The starting design is a 68-residue, three-helix minibinder against the bacterial histidine biosynthesis bifunctional protein HisIE, or possibly one domain of it. All structures and binding effects described here are inferred by computation, not observed in experiments.

Target sequence: MPTIVIDDRTKQVLMMAYVNEESFNLSLKTRQTWFWSRSRKELWHKGATSGNTQQIVSIDIDCDEDTLLMKVIPAGPACHTGHTSCFYRTILPVANEEE

Starting design: SEDIDDFAEQFFDKMYRRFPDLDGDELPAEFLNRFIERAEARGIDYEDALRRLAKGWDKFVERREAQS

The predicted pose of the binder on its target:
């Protein structure tokens, strides 16, 4: 399923990628964006190596149920440099960590 | 609508011809913003532009990979 990622604070689109059942379940469990690489046929954790992970605030599905919208707080330099206020929005709910 | 669906196909056809090394895994913000701007210029609202972007991209990439 194609998935659009939007910065929840700035409302800017960040990227688009593909999500399958496995990557969707990982995204829910971690509250960080996980995708499915169709070219590499593997799971892909956005920002895992760089530390620029994307903290999920909400996931919406369109009315045709074939597109996801993920609103995120990115953990990149903009989050930590003070260009945007994001720290309270990156706190994970207890339920997400207990999965 | 049919107009935005035809527009989406033309947009992605041009994009992947110009940048043939782009794969189906990730589309960066620059291309998303360009699509949205052009859709809004055609009178498509922002949220509908996002839906058409995603559906058009997935359909285009799926068709392209089926031919490779």
């Amino acid at each position: 399923m194609p998935t659009i990622v939007i910065d929840d604070r700035t409302k800017q689109v960040l990227m688009m990628a593909y999500v399958n059942e496995e990557s969707f379940n990982l995204s829910l469990k971690t509250r960080q964006t996980w995708f499915w690489s169709r070219s590499r046929k593997e799971l892909w954790h956005k920002g895992a190596t760089s530390g620029n992970t994307q903290q999920i605030v909400s996931i919406d599905i369109d009315c045709d149920e074939d597109t996801l919208l993920m609103k995120v707080i990115p953990a990149g330099p903009a989050c930590h440099t003070g260009h945007t206020s994001c720290f309270y929005r990156t706190i994970l709910p207890v339920a997400n960590e207990e999965e | 609508s049919e107009d935005i669906d035809d527009f989406a196909e033309q947009f992605f056809d041009k994009m992947y011809r110009r940048f043939p090394d782009l794969d189906g895994d990730e589309l960066p913000a620059e291309f998303l913003n360009r699509f949205i701007e052009r859709a809004e210029a055609r009178g498509i609202d922002y949220e509908d532009a996002l839906r058409r972007l995603a559906k058009g991209w997935d359909k285009f990439v799926e068709r392209r990979e089926a031919q490779s």

The binder meets the target through a loop and helices 2 and 3. Binder L27 and A29 form backbone hydrogen bonds with M16 and L14 of a target strand, while binder D25 hydrogen-bonds to the target's S37–S39 segment. Helix 2 covers target V13, and helix 3 lies across target P2, I4 and M16. Each mutant is compared with the reference, the best design up to that point. Replacements are always in the binder.

## Mutant 1: D5R+F31H+R38E

Binder D5, in helix 1, and F31 and R38, in helix 2, have no steady contact with the target. The modelled interaction is about as strong after their replacement, and the starting design remains the reference. The new side chains also stay clear of the target, which probably explains why even charge reversals are tolerated, although a few contacts shift elsewhere.

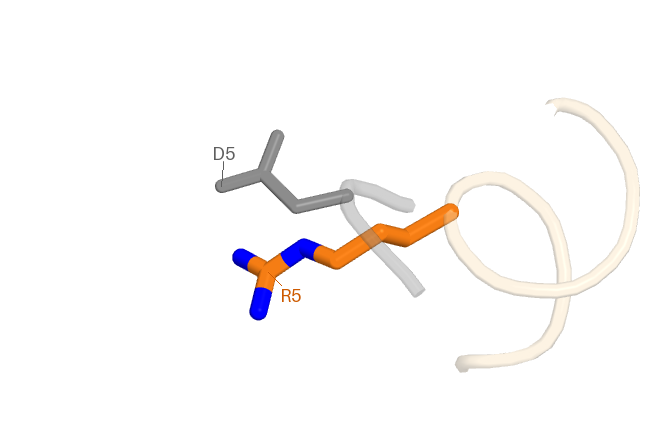
D5R, with no target residue near enough to draw; close-ups show old side chains in gray, new ones in orange and target residues in blue. The close-ups each come from a single predicted structure, whose polar contacts are dashed; the text goes by what most predictions agree on, which may be fewer bonds.

## Mutant 2: D25A+L50M+D58S

Binder D25 hydrogen-bonds to the side chains of target S37 and S39 and the backbone of R38 and S39. In helix 3, L50 touches target I4, and D58 touches P2 and forms a salt bridge with R38. This mutant is expected to be a far weaker binder, and it cannot be placed reliably on the target. Losing the D25 carboxylate is a plausible cause, since alanine offers no side-chain hydrogen bonds, but the other replacements may contribute.

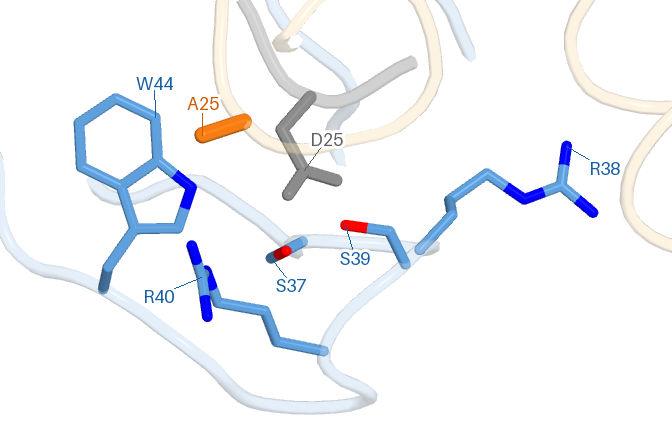
D25A beside target S37, R38, S39, R40 and W44.

## Mutant 3: A29G+L32A

In helix 2, binder A29 touches target L14 and bonds to its backbone, while L32 rests against V13, M15 and M16. With both side chains shortened, the modelled interaction gets stronger, and this mutant becomes the reference.

G29 keeps the backbone bond, and A32 touches only V13. Binder N33 now lies against target V13 and hydrogen-bonds to its backbone and to Q12. Removing bulk may let helix 2 settle into a better fit, outweighing some contacts lost by helix 3.

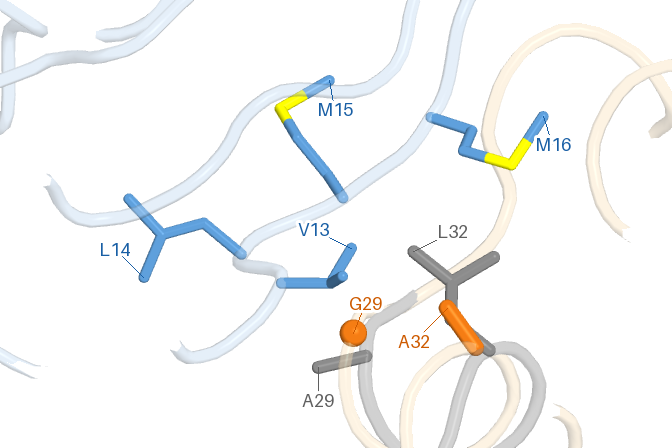
A29G+L32A beside target V13, L14, M15 and M16.

## Mutant 4: E26V+R52A+D58H

Binder E26 touches target M15 and W44 and pairs with K46, whereas R52 has no steady contact. In the reference, D58 touches target P2 and Y18, hydrogen-bonds to Y18 and pairs with R38. The mutant is expected to be a stronger binder, so all three replacements are carried forward.

V26 lies against W44, H58 retains the P2 and Y18 interactions, and binder V61 gains contact with Y18. Both salt bridges disappear, suggesting that neutral side chains suit these aromatic neighbors, though no single replacement can be credited.

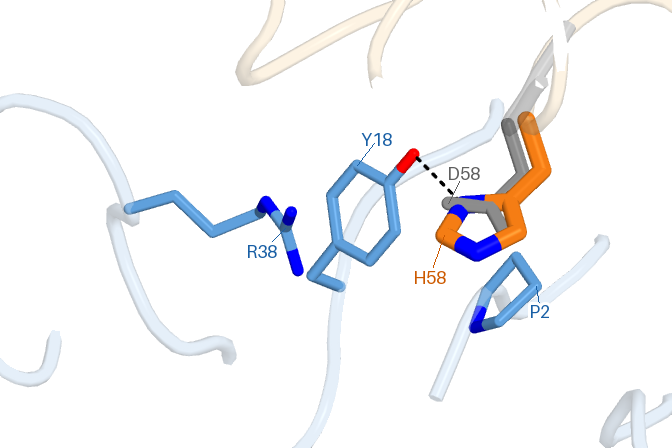
D58H beside target P2, Y18 and R38.

## Mutant 5: L27V+N33I+V61W

Binder L27 touches target M16 and bonds to its backbone, N33 touches Q12 and V13 and bonds to the V13 backbone, and V61 touches Y18. Replacing them makes the modelled interaction weaker. V27 keeps its contacts, but I33 touches only Q12, W61 meets R38 instead of Y18, and binder V26 loses W44. Isoleucine cannot reproduce the asparagine's hydrogen bond, which is one likely cost among several.

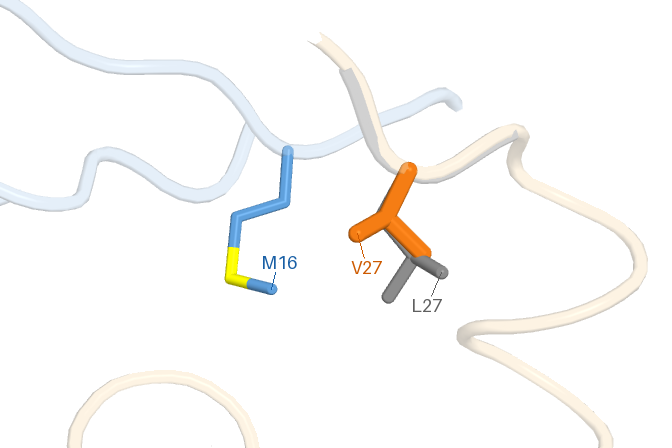
L27V beside target M16.

## Mutant 6: D25N+A54E

Binder D25 holds the target's S37–S39 segment, and A54, in helix 3, touches target T67. A far weaker binder is expected from this pair. N25 retains only a hydrogen bond to S39, while E54 reaches P2 and M16 and hydrogen-bonds to T67. A neutral amide may be a poor substitute for a carboxylate among so many hydrogen-bond donors, and E54 brings charge into largely nonpolar surroundings.

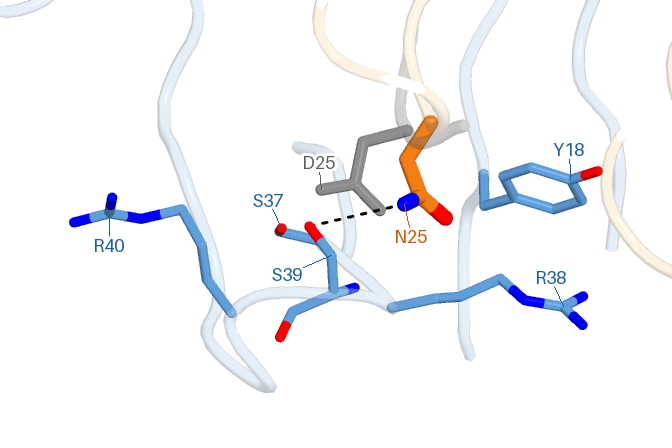
D25N beside target Y18, S37, R38, S39 and R40.

## Mutant 7: D25Y+L50F+V61N

Along with binder D25, this mutant alters L50, which touches target I4 and I6, and V61, which touches Y18. The modelled interaction gets weaker. Y25 leans on target Y18, R38 and S39 without the aspartate's hydrogen bonds. F50 extends to L69, N61 bonds to Y18 and binder D23 bonds to S39, but these gains apparently fail to compensate. Binder Y46 also loses a hydrogen bond to the target K11 backbone.

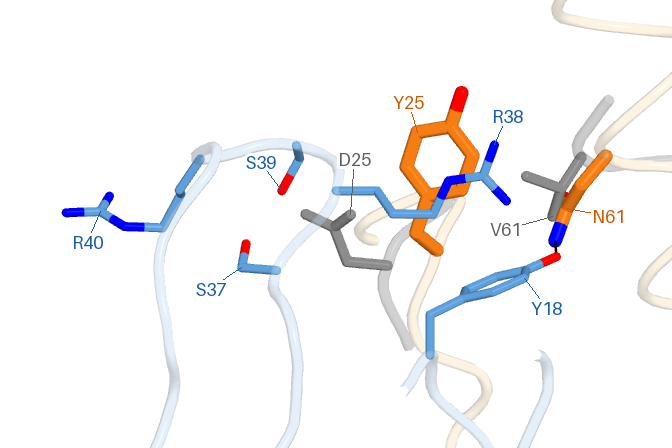
D25Y and V61N beside target Y18, S37, R38, S39 and R40.

## Mutant 8: L27F+R51Y

Binder L27 sits against target M16, and R51, in helix 3, forms a salt bridge with target D62. Predicted binding is essentially unchanged, and the reference stays. F27 preserves both the side-chain contact and the backbone bond with M16. Y51 gives up the salt bridge and lies against D62, T67 and L69, perhaps an even exchange.

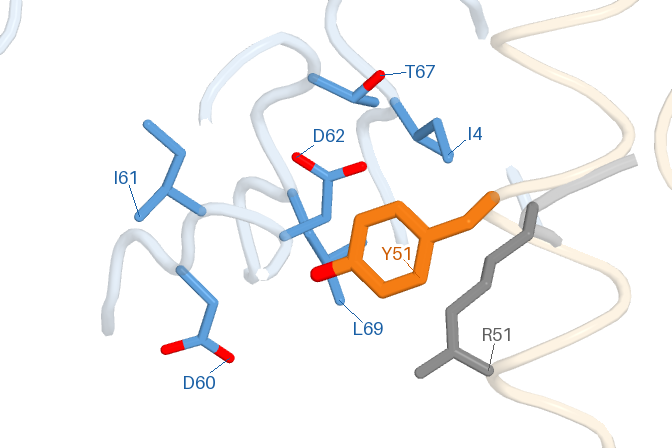
R51Y beside target I4, D62, T67 and L69.

## Mutant 9: R51P+L53V

Binder R51, the partner of target D62, is replaced together with L53, which touches target M16. The modelled interaction holds roughly level, so neither replacement is kept. P51 only grazes target D62 and E65, while V53 still reaches M16. As in mutant 8, the salt bridge appears dispensable.

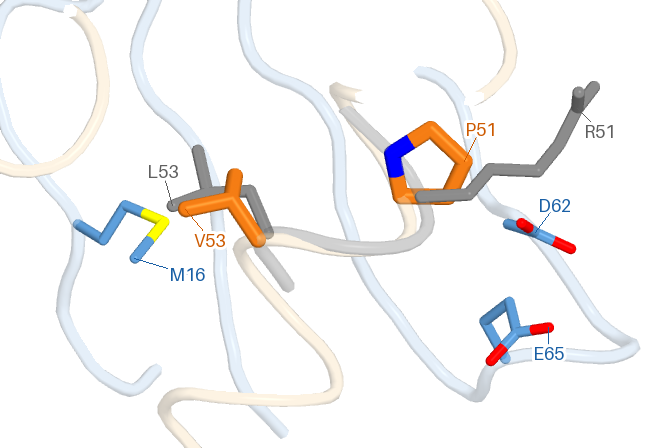
R51P+L53V beside target M16, D62 and E65, with the designs superposed.

## Mutant 10: L27I+I36S

Binder L27 contacts target M16, whereas I36, in helix 2, only brushes V13. This mutant is expected to be a weaker binder. I27 keeps the M16 interactions, S36 has no steady contact, and binder L50 loses target I6. These small differences do not clearly explain the result. Branching near the backbone may be unfavorable at position 27, as valine in mutant 5 also hints, or serine may destabilize helix 2.

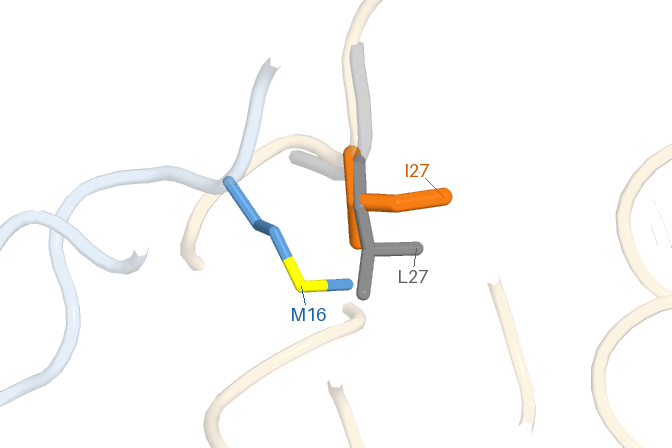
L27I beside target M16.

## Mutant 11: P28A+A54L

Binder P28, in the loop, lightly contacts target L14 and M15, and A54 touches T67. Here the modelled interaction gets weaker. A28 only skims L14, while L54 touches P2, T3, I4, M16 and T67, and binder L50 loses I4. The leucine may hold helix 3 away from the target despite its added contacts. Removing proline could also loosen the loop.

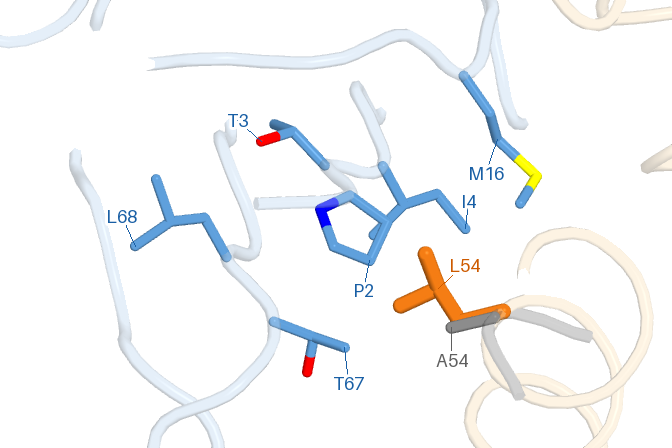
A54L beside target P2, T3, I4, M16 and T67.

## Mutant 12: G24N+E62N

Binder G24, in the loop, makes marginal contact with target Y18, as does E62, in helix 3, with target R38. The pair yields what is expected to be a stronger binder, and it becomes the reference. N24 remains marginal, but N62 hydrogen-bonds to R38. That bond is the most evident explanation, although an effect of N24 on loop shape cannot be excluded.

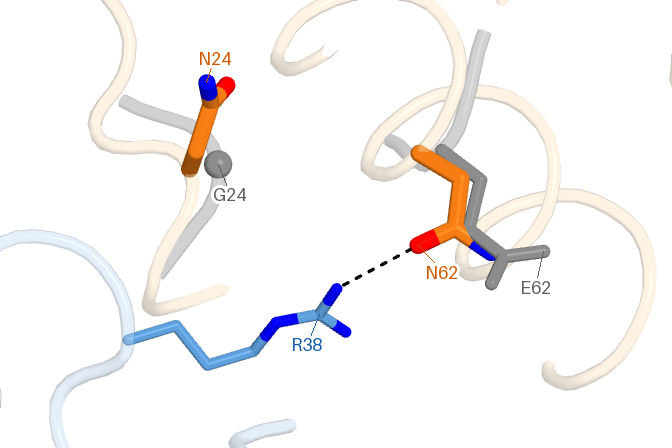
G24N+E62N with target R38, with the designs superposed.

## Mutant 13: E30I+N33V

In helix 2, binder E30 has no steady contact, while N33 hydrogen-bonds to target Q12 and the V13 backbone. The modelled interaction gets far weaker, with no dependable binding arrangement. Valine cannot form the side-chain hydrogen bonds of N33, echoing mutant 5. Both new residues also branch near the backbone and may strain the helix.

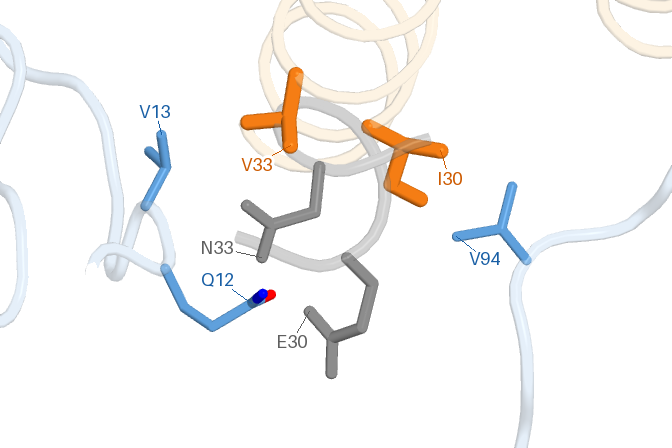
E30I+N33V beside target Q12, V13 and V94, with the designs superposed.

## Mutant 14: E30R+E65R

Binder E30, which lacks a steady contact, is replaced along with binder E65, which forms a salt bridge from helix 3 to target R38. Expected binding stays about the same, as does the reference. R30 makes no steady contact either, R65 lies against R38 despite their like charges, and binder A54 gains target I4. This salt bridge also seems to contribute little.

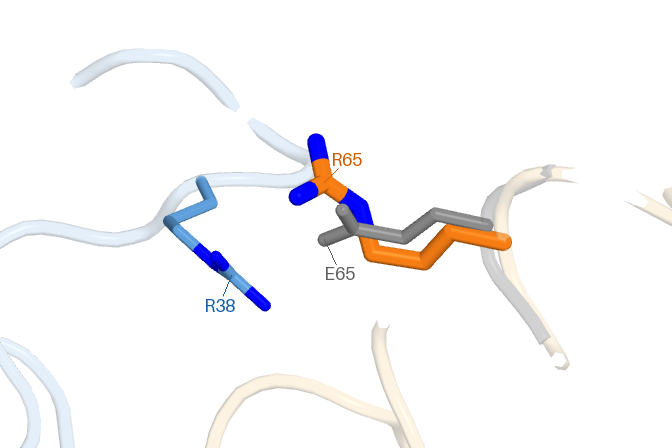
E65R beside target R38.

## Mutant 15: F7Y+V26L+A32H

Binder F7, in helix 1, has no steady target contact, V26 touches target W44, and A32 touches V13. The mutant is expected to be a far weaker binder. Its position on the target shifts, L26 trades W44 for M15, and H32 reaches V13, M15 and M16. Histidine restores bulk removed in mutant 3 and may displace helix 2. Y7 stays off the target, so any effect there is probably indirect.

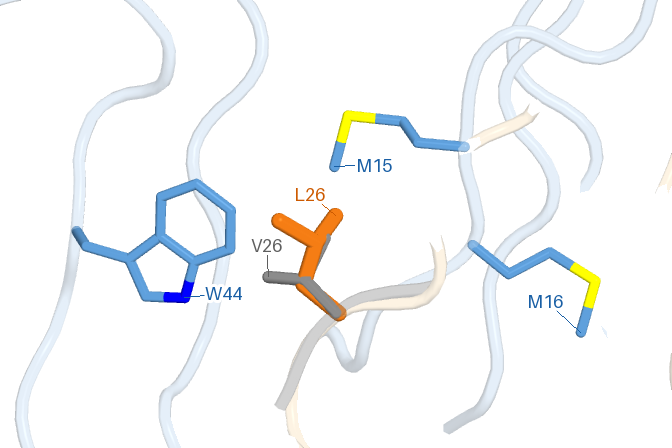
V26L beside target M15, M16 and W44.

## Mutant 16: N24V+V26L+A54R

Binder N24 grazes target Y18, V26 touches W44, and A54 touches T67. With these replaced, the modelled interaction becomes far weaker. V24 still grazes Y18, L26 touches M15 and W44, and R54 reaches P2 and M16 and hydrogen-bonds to T67. Crowding at position 54 would fit mutants 6 and 11, but V26L, shared with mutant 15, is also suspect.

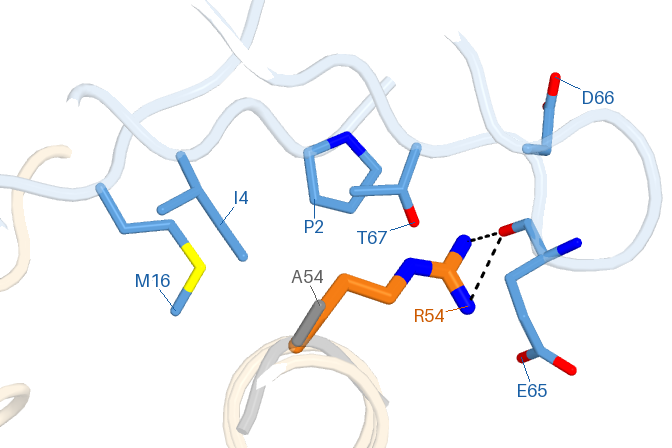
A54R beside target P2, I4, M16 and T67.

## Mutant 17: F7A+A54F

Binder F7 lies away from the target, and A54 rests on target T67. A far weaker binder is expected after both are replaced. A7 makes no steady contact, and F54 touches I4, M16 and T67. Acidic, basic, aliphatic and aromatic replacements at position 54 all accompany predicted losses, pointing to size as the problem, though none is tested alone. F7A may also disturb the binder's own fold.

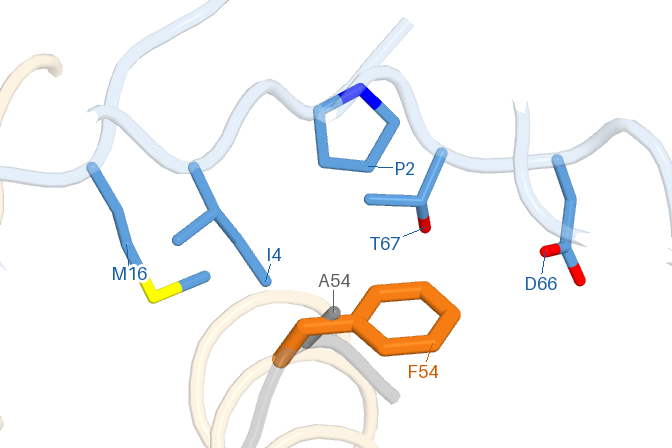
A54F beside target P2, I4, M16 and T67.

## Final design and target preferences

Mutant 12 is the best design overall, carrying G24N+E26V+A29G+L32A+R52A+D58H+E62N. It is expected to be a far stronger binder than the starting design, and its interface is predicted with confidence.

Final design: SEDIDDFAEQFFDKMYRRFPDLDNDVLPGEFANRFIERAEARGIDYEDALRALAKGWHKFVNRREAQS

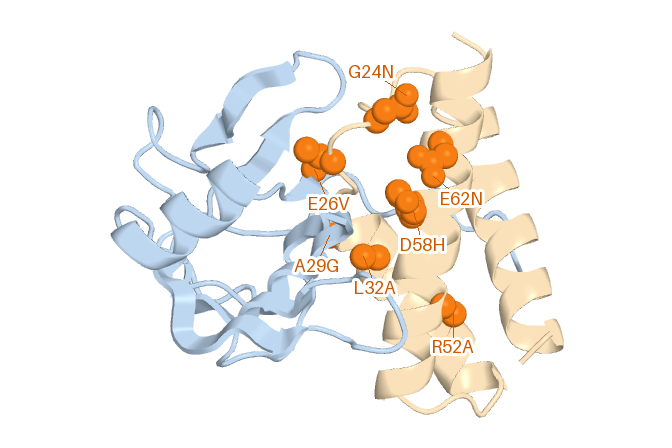
The final complex, with the target in pale blue, the binder in pale orange and side chains that differ from the start as orange spheres.

The predictions favor backbone pairing from binder positions 27 and 29 to target M16 and L14, flanked by specific polar side chains. These are aspartate at 25 for target S37–S39 and asparagine at 33 for Q12 and the V13 backbone. Small residues at 29, 32 and 54 appear to permit a close fit against target L14, V13 and T67.

Around these, the preferred design has nonpolar contacts from binder V26 to target W44, L50 to I4 and I6, and L27, L53 and W57 to M16. Binder H58 and V61 meet target Y18, and N62 hydrogen-bonds to target R38. The salt bridges from binder positions 51 and 65 appear optional.

The predictions argue against replacing binder D25, putting nonpolar residues at 33, or adding bulk at 32 or 54. They also suggest caution with valine or isoleucine at 27, leucine at 26 and changes to F7. Because every mutant combines replacements, these preferences are inferences, but additional contacts alone do not reliably strengthen the modelled interaction.